# Nanobody substitutions against a DUF4348 domain-containing protein

The target is a DUF4348 domain-containing protein from an unclassified Aquimarina.

Target sequence, possibly a single domain: MKNVFLIIGGLFFLNSCQFNEKEKEKNTYEIISLLIDKAGRPIKPPPPPEGQEPFFTTNQIDSIMKQSQDVALFPVLEQEKKRFVKDDSYGEEFNNLLKKLATLNDEVLIDISKIEVPKAFKLDIVDTLLLKSDKRHINKNYDILIYFSNISFSDNYTKAVLSIGTTRGYLNGSSAIVFLEKKDGVWKIVYSKEYEIS

Starting nanobody, numbered sequentially like the target: EVQLLESGGGLVQPGGSLRLSCAASGRALSDFDTAWFRQAPGKERELVSEIKDTGGIDYADSVKGRFTISRDNSKNTLYLQMNSLKPEDTAVYYCNALTLESFHLRYYWGQGTLVTVSS

Folding the sequences together gives this model.
Amino acid sequence: MKNVFLIIGGLFFLNSCQFNEKEKEKNTYEIISLLIDKAGRPIKPPPPPEGQEPFFTTNQIDSIMKQSQDVALFPVLEQEKKRFVKDDSYGEEFNNLLKKLATLNDEVLIDISKIEVPKAFKLDIVDTLLLKSDKRHINKNYDILIYFSNISFSDNYTKAVLSIGTTRGYLNGSSAIVFLEKKDGVWKIVYSKEYEIS
Amino acid sequence: EVQLLESGGGLVQPGGSLRLSCAASGRALSDFDTAWFRQAPGKERELVSEIKDTGGIDYADSVKGRFTISRDNSKNTLYLQMNSLKPEDTAVYYCNALTLESFHLRYYWGQGTLVTVSS
Repeated sequence: MKNVFLIIGGLFFLNSCQFNEKEKEKNTYEIISLLIDKAGRPIKPPPPPEGQEPFFTTNQIDSIMKQSQDVALFPVLEQEKKRFVKDDSYGEEFNNLLKKLATLNDEVLIDISKIEVPKAFKLDIVDTLLLKSDKRHINKNYDILIYFSNISFSDNYTKAVLSIGTTRGYLNGSSAIVFLEKKDGVWKIVYSKEYEIS
Repeated sequence: EVQLLESGGGLVQPGGSLRLSCAASGRALSDFDTAWFRQAPGKERELVSEIKDTGGIDYADSVKGRFTISRDNSKNTLYLQMNSLKPEDTAVYYCNALTLESFHLRYYWGQGTLVTVSS
């Protein structure tokens, strides 16, 4: 009798873990697909140094904005090491997710086949050994390098917080903390704040 | 964090010489792959020369034999000696430092210095 109840309890626990993991994975790839689509789009070239002529004409800028994009991804979702300060403007639930983000240290491999992006994107996983031996490999081969932190989800998978980092061509890289809400089955960015890695 | 400041640009006649300097503060340049880039009108920014953190040096084919990159670690300064200058060397020249920290590529750029080669 006691062993039968323990076995049944174990089966329910295992099913709950698999169900939660499936839900987490589904929402993870929905979010990273959204963010890759937004971050990977061409951007206007930066202005030249003060007092200098523009590097590109309007027609050249228009051509740049239509180019296909070679997008590199770091192979894993990483622990976010930056501590973010609570901000009342985020609201209680997002501040709790921000606090939870600091506790997530699982290594989650990215499966590129599960990412949905425009046909104009050529998506690839970075070889981290090659990157260490030839750091400028990204400049030679890709338009943008993207990395993601682990994702802090609300229990019902309707809110999320993560960080994204981008390095584009020869431009200075940036990182942002991104706050998302799932509304009518669709993830949308609610707020995004750039920050400097130090 | 490293801050980079270029100097030494200007107007020079074909066949002339210039020396660009990039003074760094905050961190030692020896911790980085350090480089000079340039950008001319209608062209993308291109690598001119680099010194890797391991000491290896490379040059773009268009500048080999004419340009010399060097670094003085005691002054924390990167240099580009440009000789036999040609009109096609006209560009904004940028100092760059690159590192890989916890799988994050970090690029640091100066604001650029203009080199004009014209008679």

All structures and outcomes here are computed predictions, untested by experiment.

## Tyrosine in place of Leu98

Does tyrosine in place of the binder's Leu98 strengthen its hold on the target? No, predicted binding gets far weaker.

Leu98, in the CDR3 loop, rests against the target's Lys135 and Arg136. With tyrosine, no reliable complex emerges, perhaps because a rigid ring cannot fit beside those long side chains. The starting design remains the baseline.

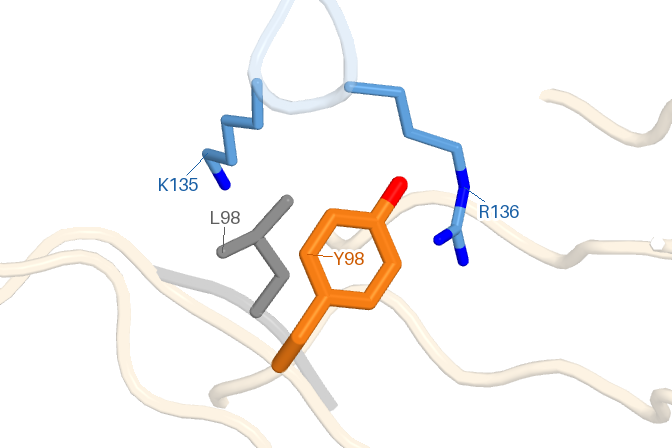
Tyrosine in place of Leu98, with the old side chain gray, the new one orange and the target's Lys135 and Arg136 blue. Dashes in these pictures mark polar contacts in a single prediction; the description keeps to bonds found in a majority of the models.

## Methionine, arginine and glutamine in place of Leu98, Phe103 and Tyr107

Do these CDR3 substitutions improve recognition of the target? Yes, predicted recognition improves.

Met98 keeps leucine's contacts. Arg103 lies against the target's Phe74 and Glu78, as phenylalanine did, and adds a salt bridge to the target's Glu107. Gln107 retains tyrosine's hydrogen bond to the target's Asn139 and trades packing for hydrogen bonds to the backbone of Arg168 and Gly169. The added polar contacts may help, but no single substitution can take the credit. This candidate becomes the baseline.

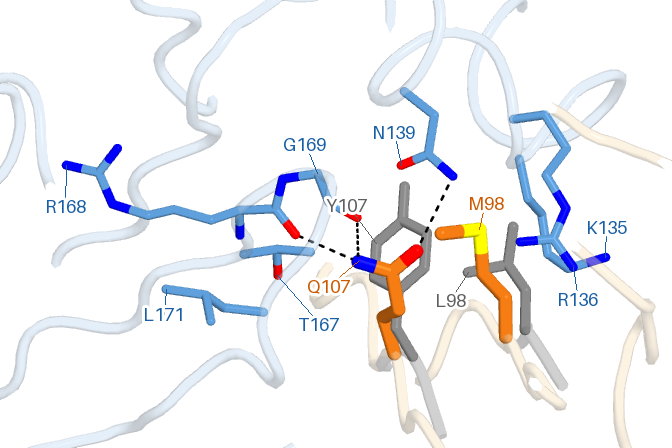
Glutamine in place of Tyr107 and methionine in place of Leu98, with the target's Lys135, Arg136, Asn139, Arg168 and Gly169.

## Serine, tyrosine and tryptophan in place of Asp53, Arg103 and Leu105

Would this candidate bind more weakly than the baseline, or more strongly? More weakly, by prediction.

In CDR2, Ser53 loses aspartate's salt bridge to the target's Lys135. Tyr103 stays on the target's Phe74 but forfeits the bridge to Glu107. Leu105 had nestled among the target's Leu131, Lys135, Ile138, Leu145 and Thr167, its backbone hydrogen-bonded to Tyr147 and Thr167. Tryptophan abandons most of this for the backbone of Leu131 and Lys132. Any of these losses could matter, and the baseline stands.

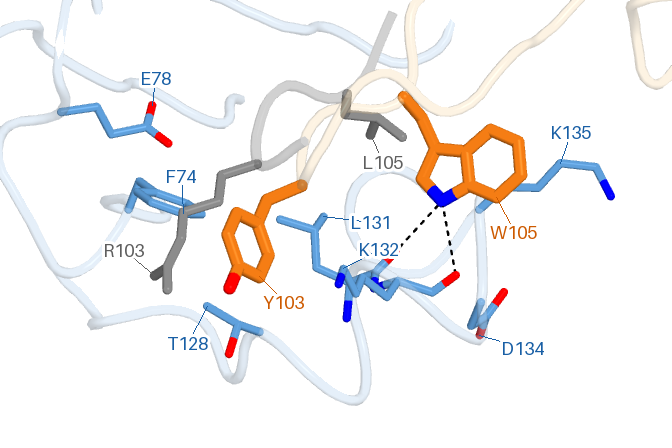
Tryptophan in place of Leu105 and tyrosine in place of Arg103, with the target's Phe74, Leu131, Lys132 and Lys135.

## Asparagine in place of Arg106

How is binding affected by asparagine in place of Arg106 in CDR3? Hardly at all, in the prediction.

Arginine forms a salt bridge with the target's Glu196 and touches Ser198, whereas asparagine only grazes Ile197. The bridge may be worth little, or a new backbone hydrogen bond from the binder's Gln107 to the target's Gly173 may compensate. Arg106 stays.

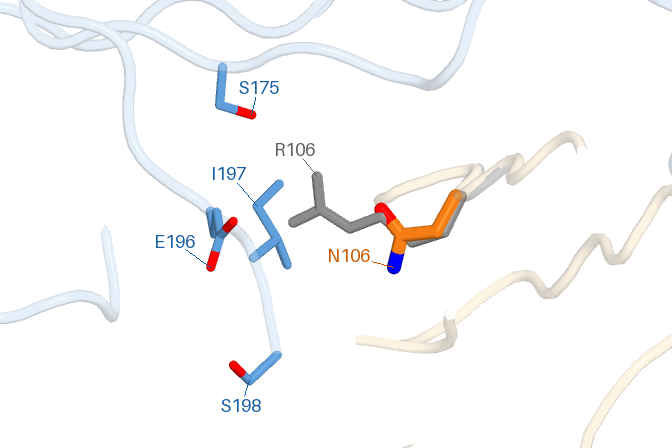
Asparagine in place of Arg106, with the target's Glu196, Ile197 and Ser198.

## Valine in place of His104

What affinity change is expected with valine in place of His104 in CDR3? None to speak of.

Histidine hydrogen-bonds to the target's Glu78 and leans on Tyr147. Valine instead meets the target's Gly165, Gly173 and Ile197, while the binder's Arg103 pairs with Glu78. The loop seems to swap one set of contacts for a comparable one. His104 stays.

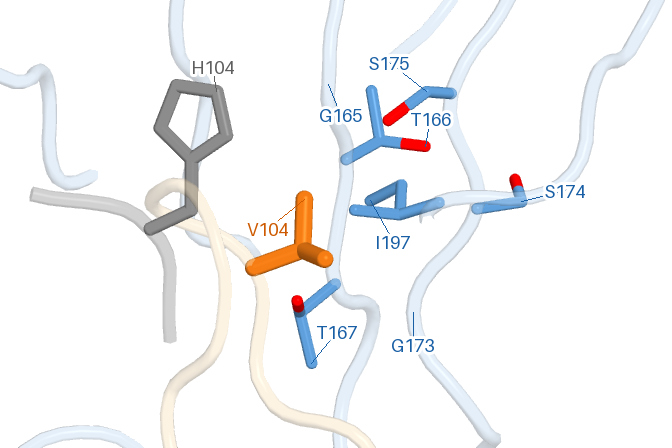
Valine in place of His104, with the target's Gly165, Gly173 and Ile197.

## Arginine in place of Asp33

Does arginine in place of Asp33 in CDR1 tighten the binder's hold? No, predicted binding is much weaker.

Asp33 makes a salt bridge with the target's Lys135 and a hydrogen bond involving the backbone with Arg136. The candidate has no dependable docked arrangement. Reversing the charge beside these basic residues probably turns attraction into repulsion, and the baseline keeps aspartate.

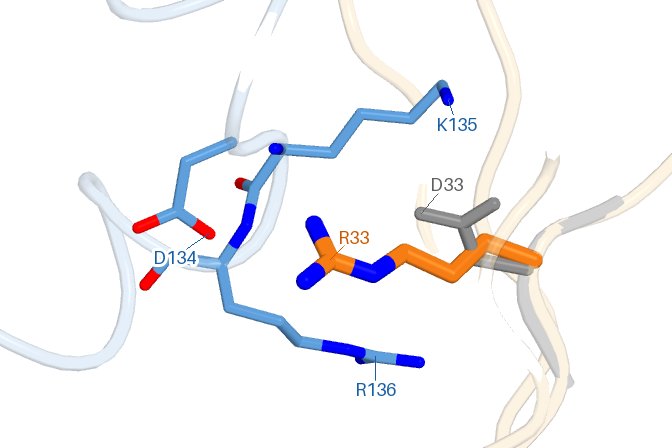
Arginine in place of Asp33, laid onto the earlier pose, with the target's Asp134, Lys135 and Arg136.

## Asparagine in place of Arg103

Does asparagine in place of Arg103 confer better recognition? Yes, computed recognition improves.

Asparagine keeps contact with the target's Phe74 but gives up Glu78 and the salt bridge to Glu107. The binder's His104 now packs against Glu78. These contacts do not readily explain the gain, though they suggest the bridge was dispensable. Asn103 joins the baseline.

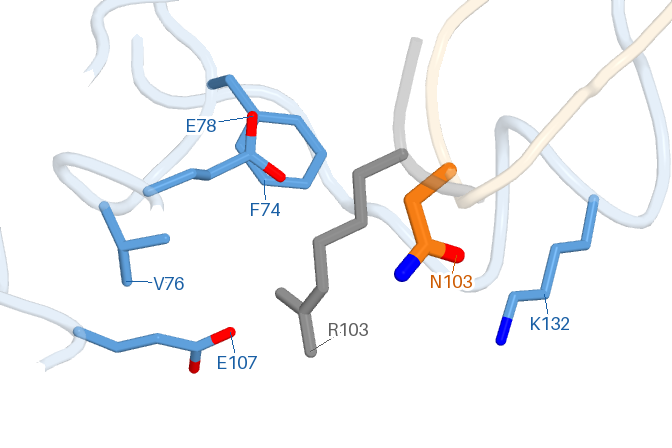
Asparagine in place of Arg103, with the target's Phe74, Glu78 and Glu107.

## Aspartate, valine and serine in place of Glu50, Asn96 and Asn103

Would this combination bind more weakly or more strongly than the baseline? More weakly, the prediction says.

In CDR2, Asp50 preserves glutamate's salt bridge to the target's Arg136. In CDR3, Val96 cannot make asparagine's hydrogen bond to that arginine. Ser103 touches the target's Phe74 and Tyr147 and bonds to Glu78, which the binder's His104 releases. Removing a polar partner from Arg136 is a plausible cost, but it is not isolated here. The baseline is unchanged.

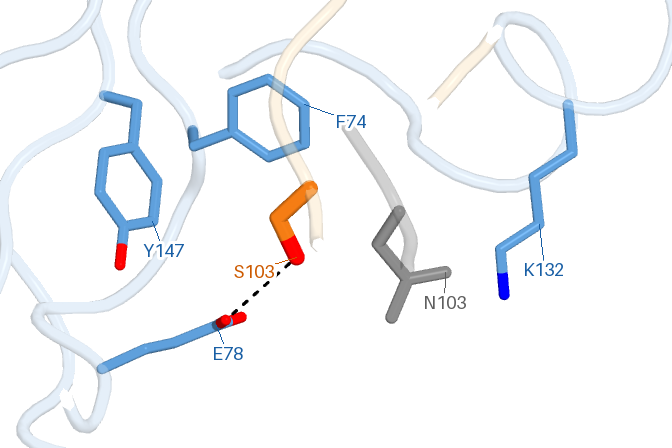
Serine in place of Asn103, with the target's Phe74, Glu78 and Tyr147.

## Glutamine, methionine and valine in place of Glu50, Ser102 and Leu105

How does binding respond to these substitutions? Negatively, as modelled.

Gln50 reduces the salt bridge with the target's Arg136 to a hydrogen bond. In CDR3, Ser102 only brushed the target's Glu78 and Lys81, while methionine reaches Ile197. The shorter Val105 loses the target's Lys135 and Ile138, and the binder's framework residues Gln39 and Gly42 let go of the target's Phe55. Thinner packing may contribute to the decline. None of the substitutions is kept.

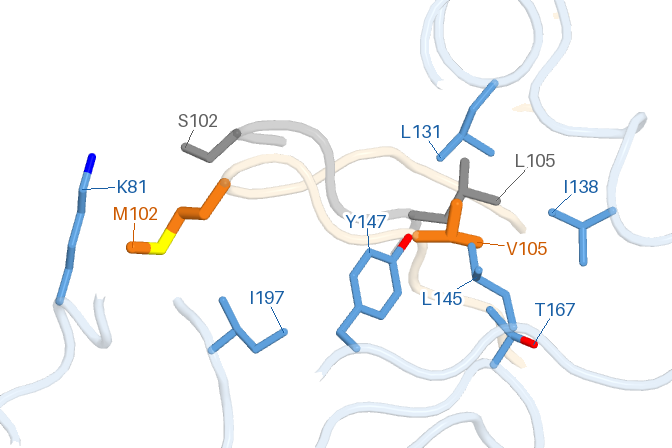
Valine in place of Leu105 and methionine in place of Ser102, with the target's Leu131, Ile138, Thr167 and Ile197.

## Aspartate, lysine and glutamate in place of Leu105, Arg106 and Gln107

What is the expected affinity change for this candidate? A decrease.

The binder shifts on the target. Asp105 leaves leucine's site for the target's Tyr170 and Leu171, Lys106 loses the bridge to Glu196, and Glu107 exchanges glutamine's hydrogen bonds for contact with Leu171. A charge at the largely hydrophobic site of Leu105 could drive the move, although the effects cannot be separated. The baseline holds.

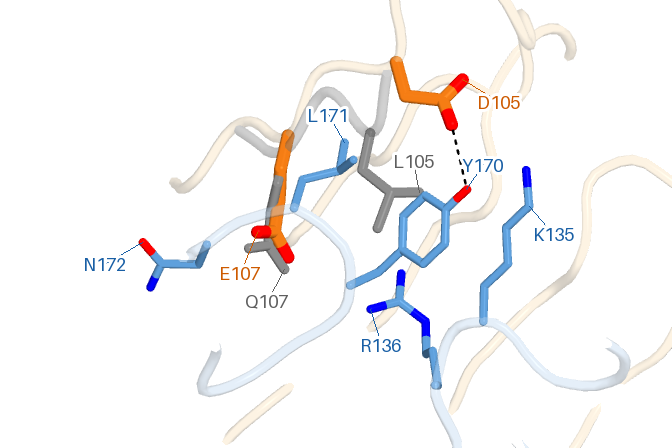
Aspartate in place of Leu105 and glutamate in place of Gln107, with the old binder laid onto the new pose near the target's Tyr170 and Leu171.

## Lysine in place of Met98

Does lysine in place of Met98 strengthen the binder's grip? No, predicted binding falls sharply.

No trustworthy complex is found. Lysine is flexible like methionine, but would bring a positive charge against the target's Lys135 and Arg136. Together with the tyrosine result, this suggests a need for an uncharged, nonaromatic side chain. Met98 stays.

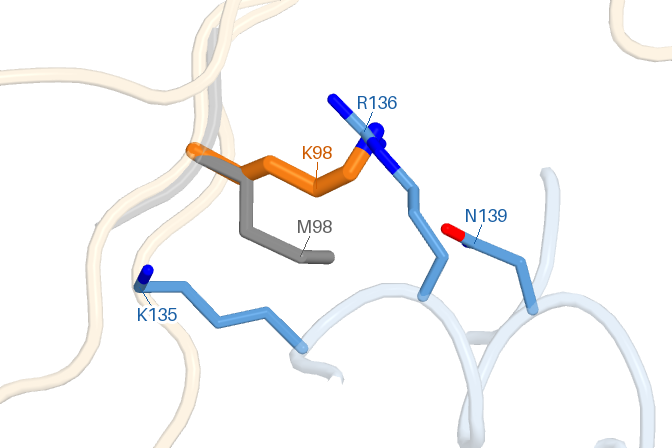
Lysine in place of Met98, laid onto the earlier pose, with the target's Lys135, Arg136 and Asn139.

## Methionine in place of Gln107

Does methionine in place of Gln107 improve recognition? No, predicted recognition is about the same.

Glutamine's hydrogen bonds to the target's Asn139 and the Arg168 backbone give way to packing against Thr167 and Gly169. Nonpolar contact can apparently stand in for polar contact here. The baseline retains Gln107.

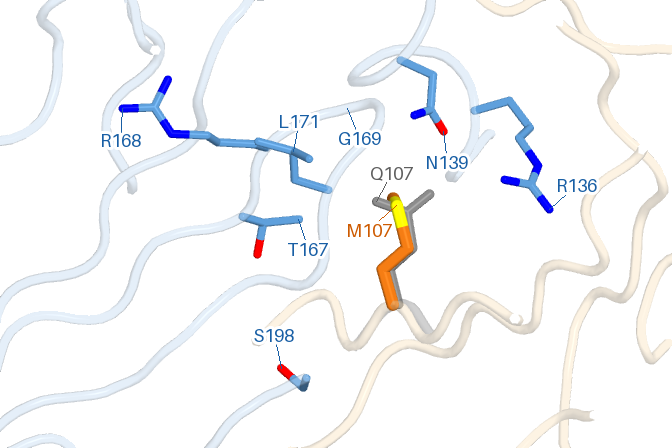
Methionine in place of Gln107, with the target's Asn139, Thr167, Arg168 and Gly169.

## Aspartate in place of Glu50

Would aspartate in place of Glu50, on its own, make binding weaker or stronger? Stronger, by prediction.

Glutamate packed against the target's Arg136 and formed a salt bridge, while aspartate scarcely reaches it. The contacts therefore do not explain the gain, though a shorter acid might ease crowding while keeping negative charge nearby. The earlier decline with Asp50 more likely arose from the accompanying substitutions. Asp50 enters the baseline.

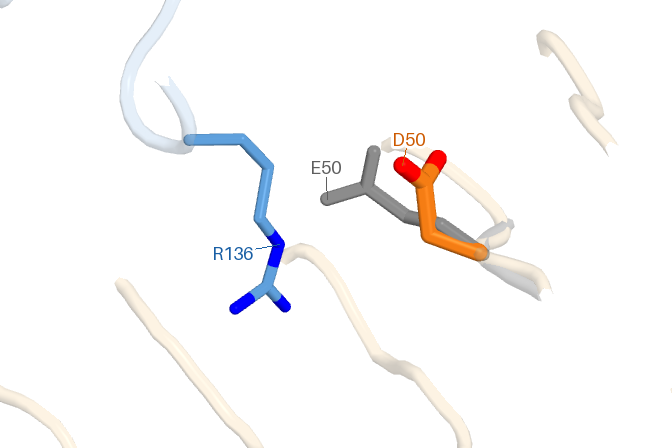
Aspartate in place of Glu50, with the target's Arg136.

## Tyrosine in place of Asp50

How is binding affected by tyrosine in place of Asp50? Very negatively, in the prediction.

Although aspartate made only slight contact with the target's Arg136, tyrosine leaves the complex without a credible structure. Added bulk, lost charge or both may be responsible. Asp50 stays.

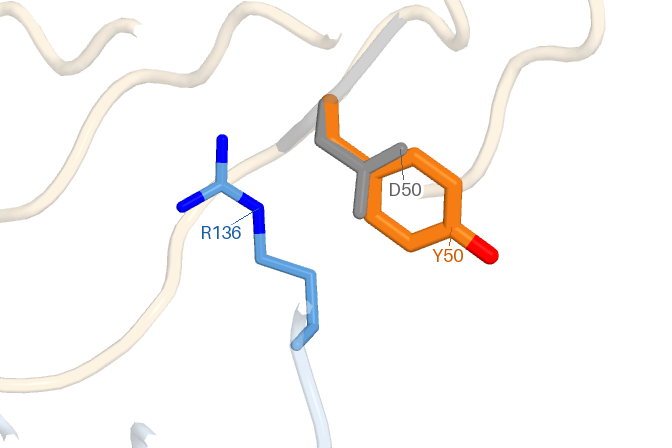
Tyrosine in place of Asp50, laid onto the earlier pose, with the target's Arg136.

## Glutamate in place of Leu105

What affinity change is expected with glutamate in place of Leu105? A large decrease.

Of leucine's partners on the target, glutamate keeps only Thr167. The binder shifts, and its framework loses contacts with the target's Pro49 and Phe55. Burying a carboxylate beside the target's Leu131 and Ile138 is probably costly, and this lone substitution points to Leu105 as an anchor. It stays in the baseline.

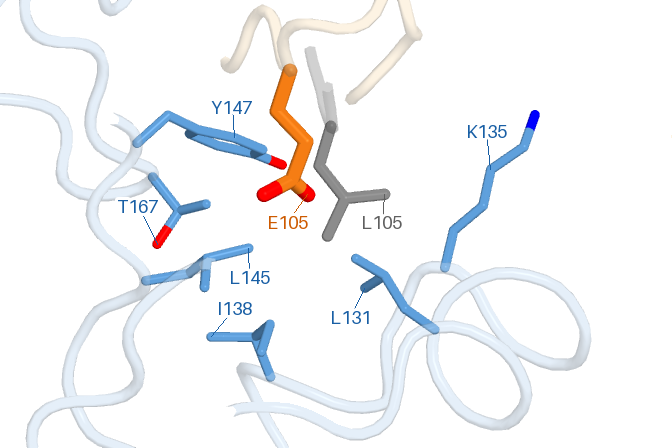
Glutamate in place of Leu105, with the target's Leu131, Lys135, Ile138 and Thr167.

## Proline in place of Asn103

Does proline in place of Asn103 strengthen the hold on the target? No, computed binding becomes far weaker.

Proline keeps the target's Phe74 and adds contact with Glu78 and Tyr147, but the binder's His104 loses its hydrogen bond to Glu78. That loss seems insufficient, since Val104 was tolerated without the bond. Proline's constrained backbone may instead strain the loop. Asn103 stays.

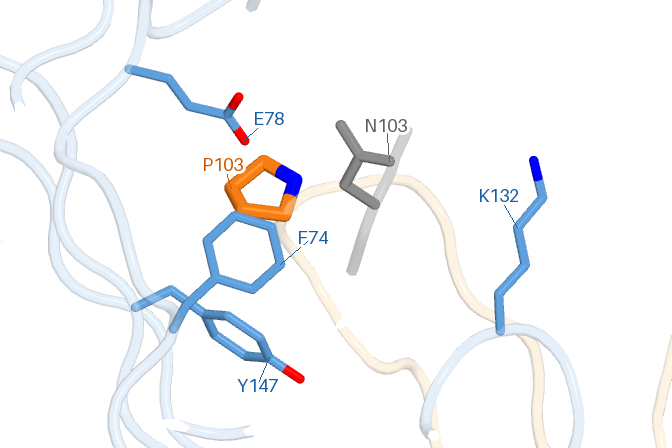
Proline in place of Asn103, with the target's Phe74, Glu78 and Tyr147.

## The resulting design

The best design carries Asp50, Met98, Asn103 and Gln107. It is predicted to bind far better than the starting nanobody, with a confidently modelled interface.

Final sequence: EVQLLESGGGLVQPGGSLRLSCAASGRALSDFDTAWFRQAPGKERELVSDIKDTGGIDYADSVKGRFTISRDNSKNTLYLQMNSLKPEDTAVYYCNAMTLESNHLRQYWGQGTLVTVSS

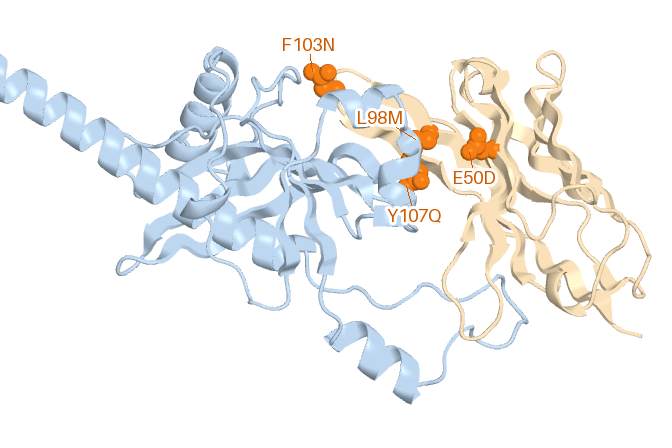
The final complex, with the target pale blue, the binder pale orange and the side chains that differ from the start as orange spheres.

## What this target wants from a binder

Around the target's Lys135 and Arg136, the predictions favor acidic and uncharged partners. The binder's Asp33 and Asp53 pair with Lys135, Asn96 hydrogen-bonds to Arg136, and methionine or leucine at 98 packs against both. Position 50 does best with the short acid aspartate. Asp53 and Asn96 were changed only in combinations, so their importance is less certain.

The predictions also favor leucine at binder position 105, against the target's Leu131 and Ile138, and asparagine at 103, beside Phe74. Positions 104, 106 and 107 each tolerate a different chemistry. The binder's framework contacts the target's Phe55 through Gln39, Gly42 and Val92, and Tyr170 through Phe37, Arg45 and Trp109, though none of these positions was varied.

The predictions argue against positive charge at binder positions 33 and 98, tyrosine at 50 or 98, an acid at 105 and proline at 103.